# Designing an antibody Fv against a DUF3107 protein

The target is a DUF3107 domain-containing protein from Actinomycetota. Its binding site is mostly strands, bordered by loops rich in charged residues.

Target sequence: MEVRIGVQHSPRELSLETKESQDAVLQAFKDAGTGDGLLALSDDRGRSVVVPVEKVLYLEFSGDGARRVGFGES

Starting Fv: VH: EVQLVESGGGLVQPGGSLRLSCATSGFTFSDYFMSWVRQPPGKALEWLGFIRSKAYGETTEYSASVKGRFSISRDNSQSILYLQMNTLRAEDSATYYCARENVKKGYIDYWGQGTSVTVSS VL: DIVMTQSPSSLAVSAGEKVTMSCKSSQSLYSEFSFGYYLAWYQQKPGQSPKLLIYWASYRYSGVPDRFTGSGSGTDFTLTINGVQAEDLAVYYCKQHLEGNTFGGGTKLELK

Co-folded model of the target and the binder:
Amino acid sequence: MEVRIGVQHSPRELSLETKESQDAVLQAFKDAGTGDGLLALSDDRGRSVVVPVEKVLYLEFSGDGARRVGFGES
Amino acid sequence: EVQLVESGGGLVQPGGSLRLSCATSGFTFSDYFMSWVRQPPGKALEWLGFIRSKAYGETTEYSASVKGRFSISRDNSQSILYLQMNTLRAEDSATYYCARENVKKGYIDYWGQGTSVTVSS
Amino acid sequence: DIVMTQSPSSLAVSAGEKVTMSCKSSQSLYSEFSFGYYLAWYQQKPGQSPKLLIYWASYRYSGVPDRFTGSGSGTDFTLTINGVQAEDLAVYYCKQHLEGNTFGGGTKLELK
């Protein structure tokens, strides 16, 4: 599954292929907001990708059930 | 409680072989990348390599210092990590640590207590 | 191959003092695929296994006291201990994981 991450003050999206489900990524975002403040994901090869949750504008998921989830503090 | 317990260290002659084991408990072993790290007496830590989780195909990567001589494997049914060391040299003398990788956050969150390997004639 | 250089190799301070130690990488630890630096700090007390202190250059691991602060960017990173205590006697290692994995040579902290 491809995940695209809209980032505050970034001219382009971050993008990764992940083995995690859409629900798992959304749960990681929620958990980061009550934890260390980092959305932390891994790509298909196990490379770490982190973004401070306060900088995340939206998450966009590709494939069946594709959708974009925006976050309210802009 | 996460536990990592290394065993199999000892004295070995140059050119010899030794296999280290790491018995794990307290977590779903097959879900984690696992690594080996060594430390010669009085010297710095050296990362040796890792083996990926079951979901990532259990493939391995090694540092240049041990590539071709050392082999990492895992038994997910018994929750045991292995390090096969061949063609041992005096500079391989060290304490060997088993380590659990948190691949998302990019750090090692649990370490074993280590097992000692001495390569001496 | 990313080389990690720590300095000083050792230092001795009095309890309560502020301590800084340096970790420098041979190339930037930033990646355009992430918002962070691929750098962690580990503490190893005498006779013990290492423990994680700091990850992504500046984030304290759970249970790490507030006196430990990681900072820096690019190739230059610093670990600061603000008010050193007796239990902080240890060797401190930085580690990169951008390309492969490499520890620095360590900085030994002693109390006078």

Binder residues are marked heavy or light, and numbering is sequential along each chain, not by an antibody scheme. At the start, heavy CDR3 and light CDR1 hydrogen-bond to a target strand at S48 and V50, while heavy CDR2 covers the turn around target R45. Every structure here, like every gain, loss or tie, is computed rather than measured.

1. Could heavy G106E/light E32D weaken the interaction? Heavy G106 only grazes target S48, as light E32 does target R12 and L14. Weakening is unlikely: binding is predicted to strengthen, and this mutant becomes the running best. Heavy E106 packs against target S48 and hydrogen-bonds to its backbone and side chain, while light D32 stays peripheral. The new bonds probably outweigh some lost packing at target G46, though neither change is tested alone.

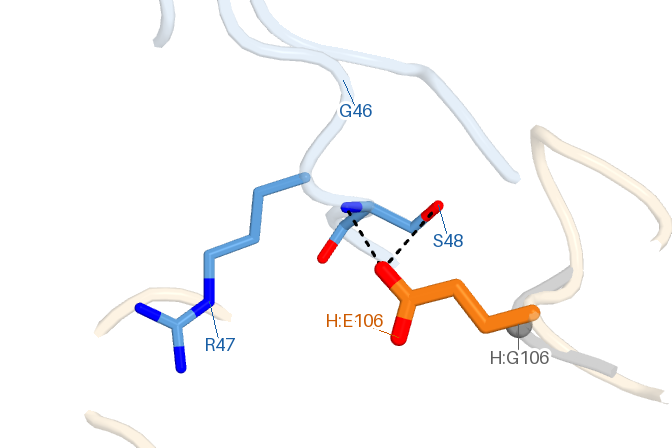
Heavy G106E beside target G46, R47 and S48, with the old side chain gray, the new one orange and the target's residues blue. Here and below, any dashes link polar atoms that lie close in one sampled model; the discussion ignores those that don't recur across predictions.

2. How does heavy K104T/light F35I affect binding? Heavy K104 forms a salt bridge with target E20, and light F35 lies against target V7, S10, L14 and V51. Predicted binding is about the same, so the running best stands. The bridge goes, light I35 reaches target P52, and both positions keep their backbone hydrogen bonds. The bridge may be dispensable, or the changes may offset each other.

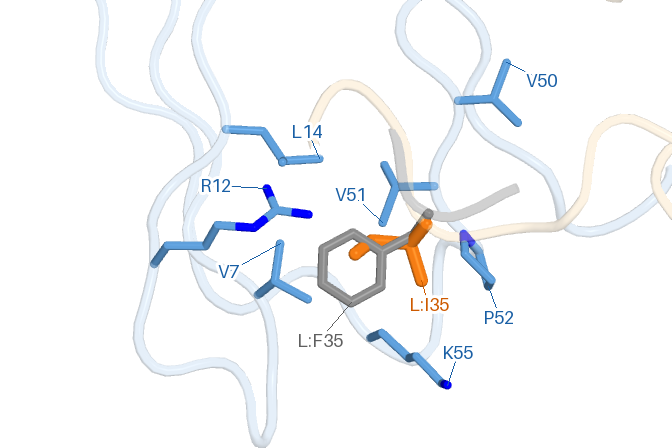
Light F35I among target V7, L14, V51 and P52.

3. Compared with the running best, does heavy F33H/light Y59E improve binding? Heavy F33 brushes target G46, and light Y59 rests on target L38. No, predicted binding declines sharply. The mutant cannot be placed reliably on the target, so contacts offer no explanation. A glutamate may be unwelcome near hydrophobic L38 and acidic D36 on the target, but the histidine could also contribute.

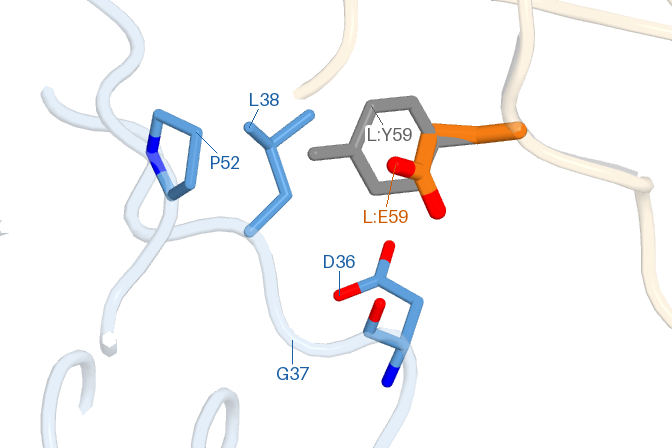
Light Y59E, laid onto the earlier design's pose, near target D36, L38 and P52.

4. Could light Y59A, which removes the ring resting on target L38, boost binding? No, it is predicted to reduce it. Alanine hardly reaches the leucine. With only one change involved, the loss of that hydrophobic packing is the likely cause.

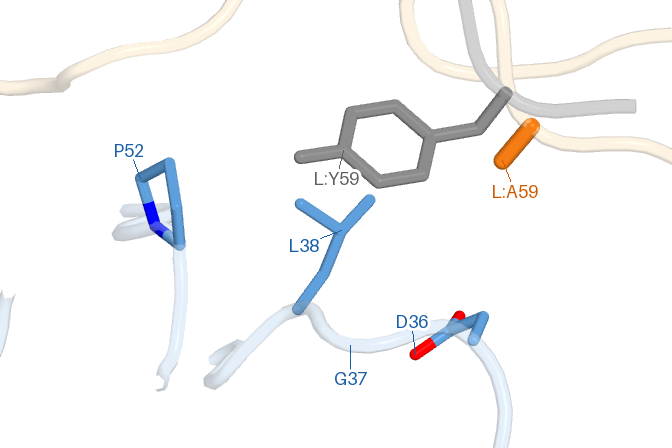
Light Y59A near target L38 and P52.

5. Should light F33R count as a gain-of-binding mutant? The phenylalanine makes only glancing contact with target L14, R47 and V49. Yes, it gains predicted binding and becomes the running best. Light R33 forms a salt bridge with target D43, apparently turning an underused position into a partner for an acidic side chain.

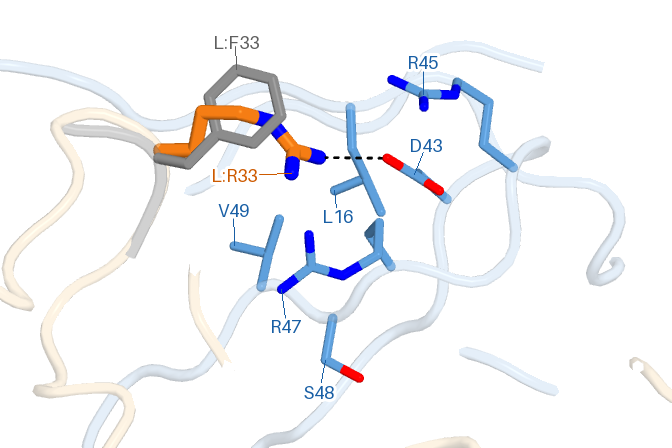
Light F33R near target D43, R45 and R47.

6. Is heavy K104R/E106Y a tighter or looser binder than the running best? Heavy K104 pairs with target E20, while heavy E106 bonds to target S48 and, in this design, bridges to R47. Much looser, by prediction. Arginine keeps the E20 bridge, but tyrosine loses the R47 bridge and the S48 side-chain bond. Target R47 also loses its bonds to light CDR3 and sits close to light R33, so unbalanced positive charge may be to blame.

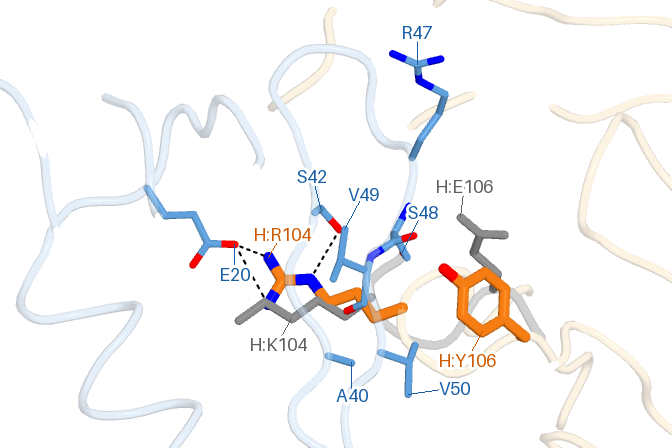
Heavy K104R/E106Y with target E20, R47, S48 and V50.

7. Could light D32S/H97W weaken the interaction? Through their backbones, light D32 bonds to target R12 and light H97 to target R47. Yes, a large weakening is predicted. Both bonds vanish, serine merely skims target L14, and tryptophan finds no lasting contact. Side chains influence where a backbone sits, so the loops may have shifted.

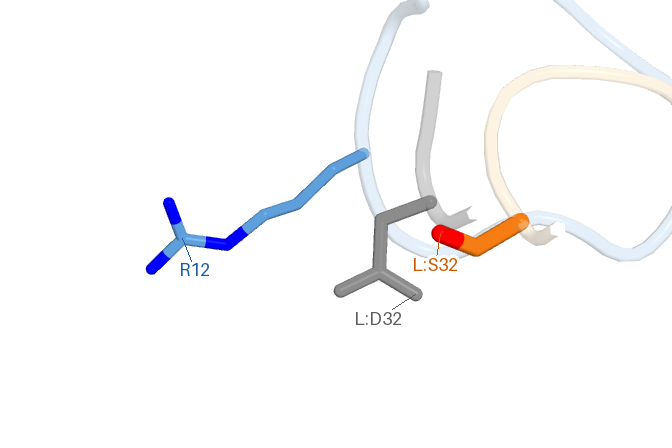
Light D32S beside target R12.

8. What does light Y30S/F35V do to binding? Light Y30 hydrogen-bonds to target R12, and light F35 touches target V7, S10, R12 and L14. It boosts predicted binding, and both changes join the running best. Serine has no stable contact, while valine nestles against target V7, V51 and P52 and keeps the backbone bond to V50. Smaller side chains may let the loop settle better, as light S34 now also packs against V50.

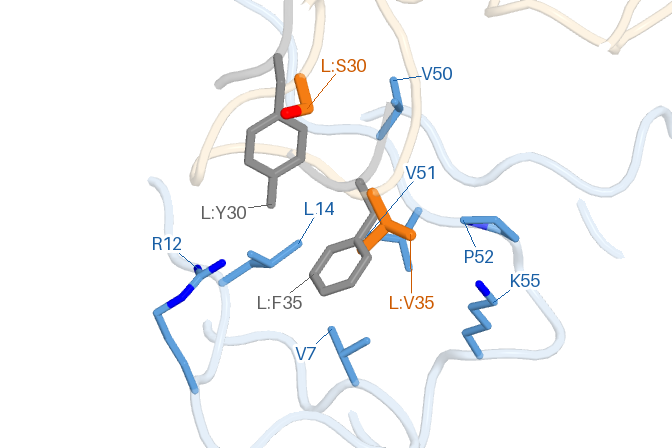
Light Y30S/F35V with target V7, R12, V51 and P52.

9. Does heavy K105R/light Y55T bind better than the running best? Heavy K105 bridges to target D36, light Y55 hydrogen-bonds to it, and both touch target L38. No, computed binding declines. Arginine retains the bridge, but threonine gives up the hydrogen bond and most of the packing. Light R33 also loses its bridge to target D43, and either loss could matter.

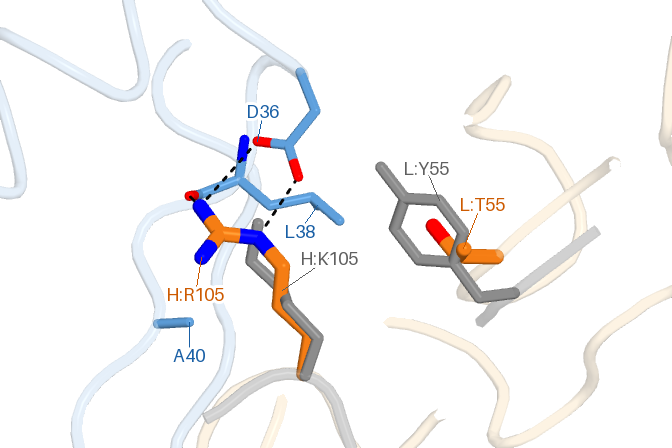
Heavy K105R/light Y55T around target D36, L38 and A40.

10. Could heavy V103S strengthen binding? The valine hydrogen-bonds to target S48 through its backbone. No, binding is expected to stay level, and the change is not kept. Serine makes the same bond, which suggests the side chain matters little here, although neighbouring heavy K104 and E106 give up some contact.

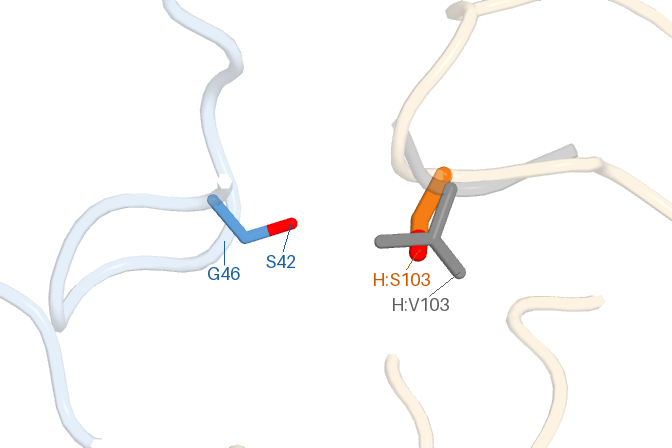
Heavy V103S near target S42 and G46.

11. Is heavy K104S/light R33W a gain-of-binding mutant? The old residues form salt bridges with target E20 and D43, respectively. No, it loses a great deal of predicted binding. Both bridges disappear, with serine still touching target A40 and tryptophan leaning on target R47. Since mutant 2 tolerates losing the E20 bridge, the light change is the stronger suspect.

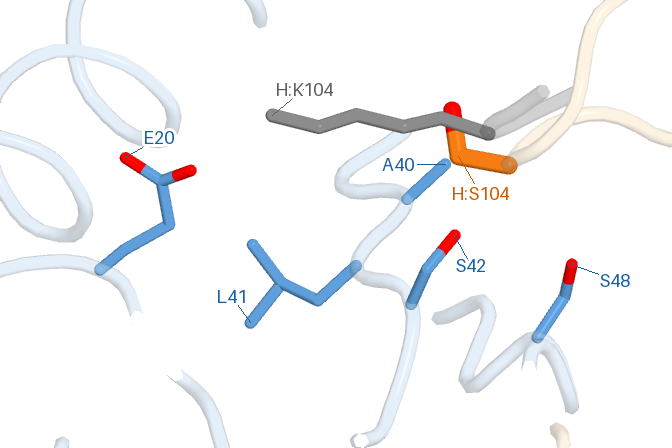
Heavy K104S with target E20, A40 and S48.

12. Relative to the running best, is light D32Y/W56F tighter or looser? Light D32 now holds target R12 by a salt bridge and a backbone bond, and light W56 covers target L38 and V50. It is modelled as far looser. Tyrosine all but lets go of R12, whereas phenylalanine keeps the tryptophan's partners. That points toward the lost charge pair, though the smaller ring may cost something too.

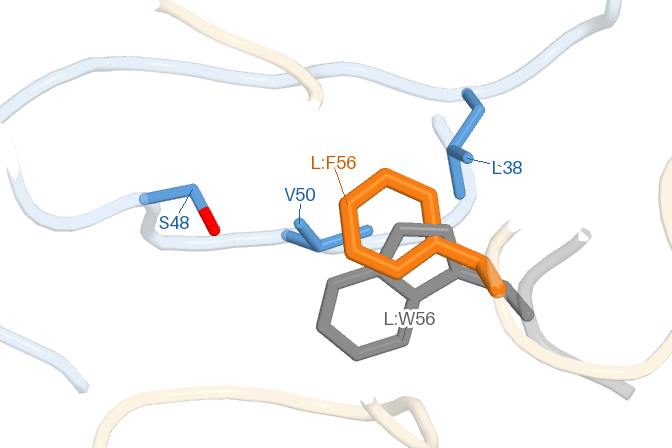
Light W56F against target L38, S48 and V50.

13. Could heavy Y56G/K104D weaken binding? Heavy Y56 spans target K19 and D44 to G46 and bonds to the D43 backbone, while heavy K104 pairs with target E20. Yes, predicted binding falls steeply. Glycine leaves the turn uncovered, and aspartate, although it bonds to target S48, puts a negative charge near E20. Both plausibly contribute.

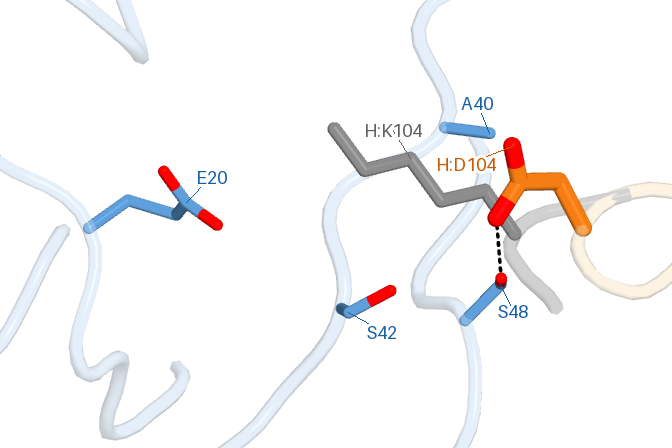
Heavy K104D with target E20, A40 and S48.

14. How does heavy E106Y/light S34F alter binding? Heavy E106 hydrogen-bonds to target S48, and light S34 to the backbone of target V50. It severely erodes predicted binding, and no trustworthy complex emerges to show why. Bulky rings may crowd the strand, and the other mutant carrying heavy E106Y also fares badly.

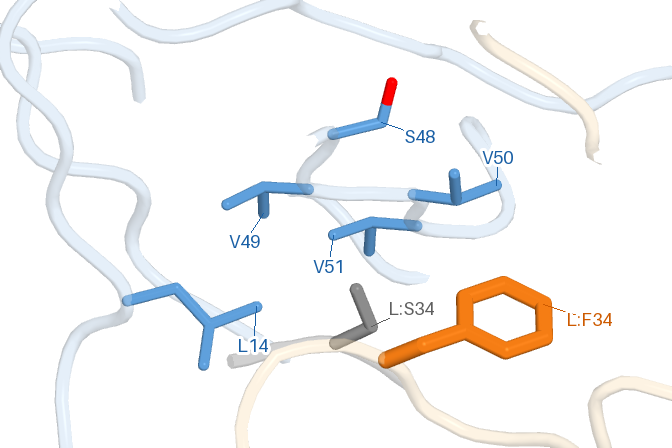
Light S34F beside target S48, V49 and V50.

15. Does heavy K105I/light S34D improve on the running best? Heavy K105 bridges to target D36 and touches L38 and A40, while light S34 sits against target V50. No, computed binding drops a long way. The binding geometry is too uncertain to read contacts from. Isoleucine cannot form the bridge, and burying aspartate against the strand could be costly.

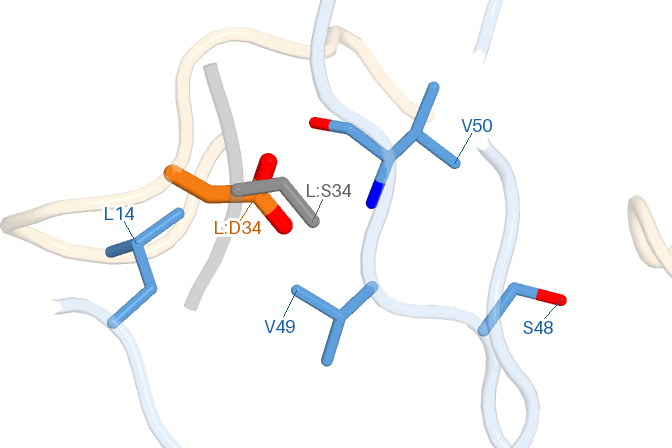
Light S34D near target L14, S48 and V50.

16. Could heavy Y56V/E106V boost binding? Heavy Y56 covers target K19 and the turn from D43 to G46, and heavy E106 bonds to target S48. No, it is predicted to reduce binding. Heavy V56 touches only target R45 and G46, and heavy V106 scarcely meets S48. Heavy V103 and K104 also lose their backbone bonds to S48, suggesting that the loop loosens its hold.

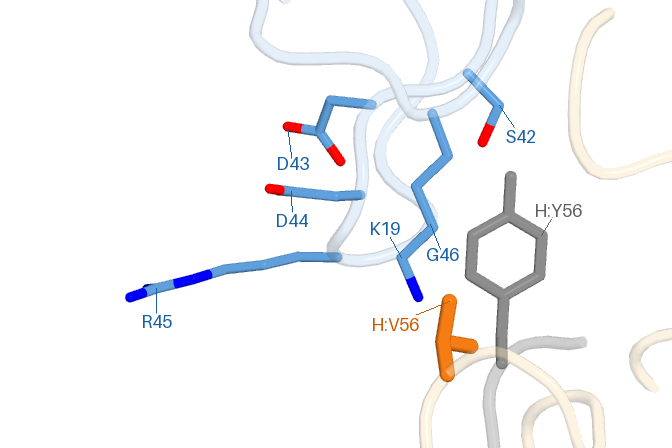
Heavy Y56V with target K19, D43, R45 and G46.

The overall best is mutant 8, carrying heavy G106E and light Y30S/E32D/F33R/F35V. It is predicted to bind far better than the start, with a confidently modelled interface.

Final Fv: VH: EVQLVESGGGLVQPGGSLRLSCATSGFTFSDYFMSWVRQPPGKALEWLGFIRSKAYGETTEYSASVKGRFSISRDNSQSILYLQMNTLRAEDSATYYCARENVKKEYIDYWGQGTSVTVSS VL: DIVMTQSPSSLAVSAGEKVTMSCKSSQSLSSDRSVGYYLAWYQQKPGQSPKLLIYWASYRYSGVPDRFTGSGSGTDFTLTINGVQAEDLAVYYCKQHLEGNTFGGGTKLELK

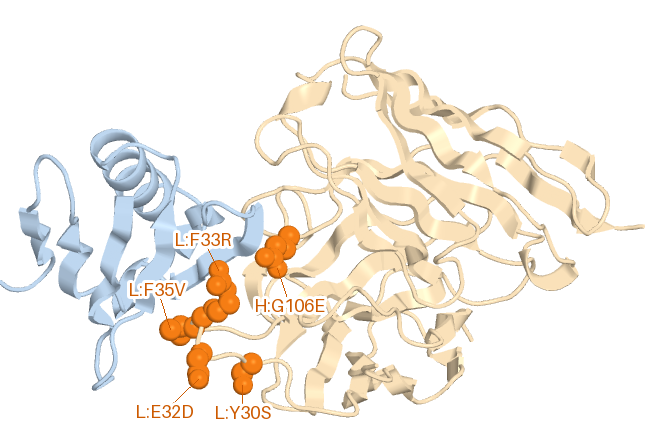
The whole final complex, with the target pale blue, the binder pale orange and side chains that differ from the start as orange spheres.

What does this target want? The predictions favor hydrogen bonds along its strand at S48 and V50, supplied by the backbones of heavy 103, heavy 104 and light 35, along with glutamate at heavy 106 and serine at light 34. Around that core they favor matched charges: light R33 for target D43, light D32 for target R12 and heavy K105 for target D36. Only the first is tested alone, and the bridge from heavy K104 to target E20 looks more negotiable.

For packing, the predictions favor aromatic rings at light 55, 56 and 59 around target L38, tyrosine at heavy 56 over the turn, and a compact hydrophobic residue at light 35, accompanied by serine at light 30. They argue against trimming light Y59 and, less certainly because the changes come in pairs, against shrinking the other rings, removing the charges at light 32 and 33, or placing bulky rings at heavy 106 and light 34.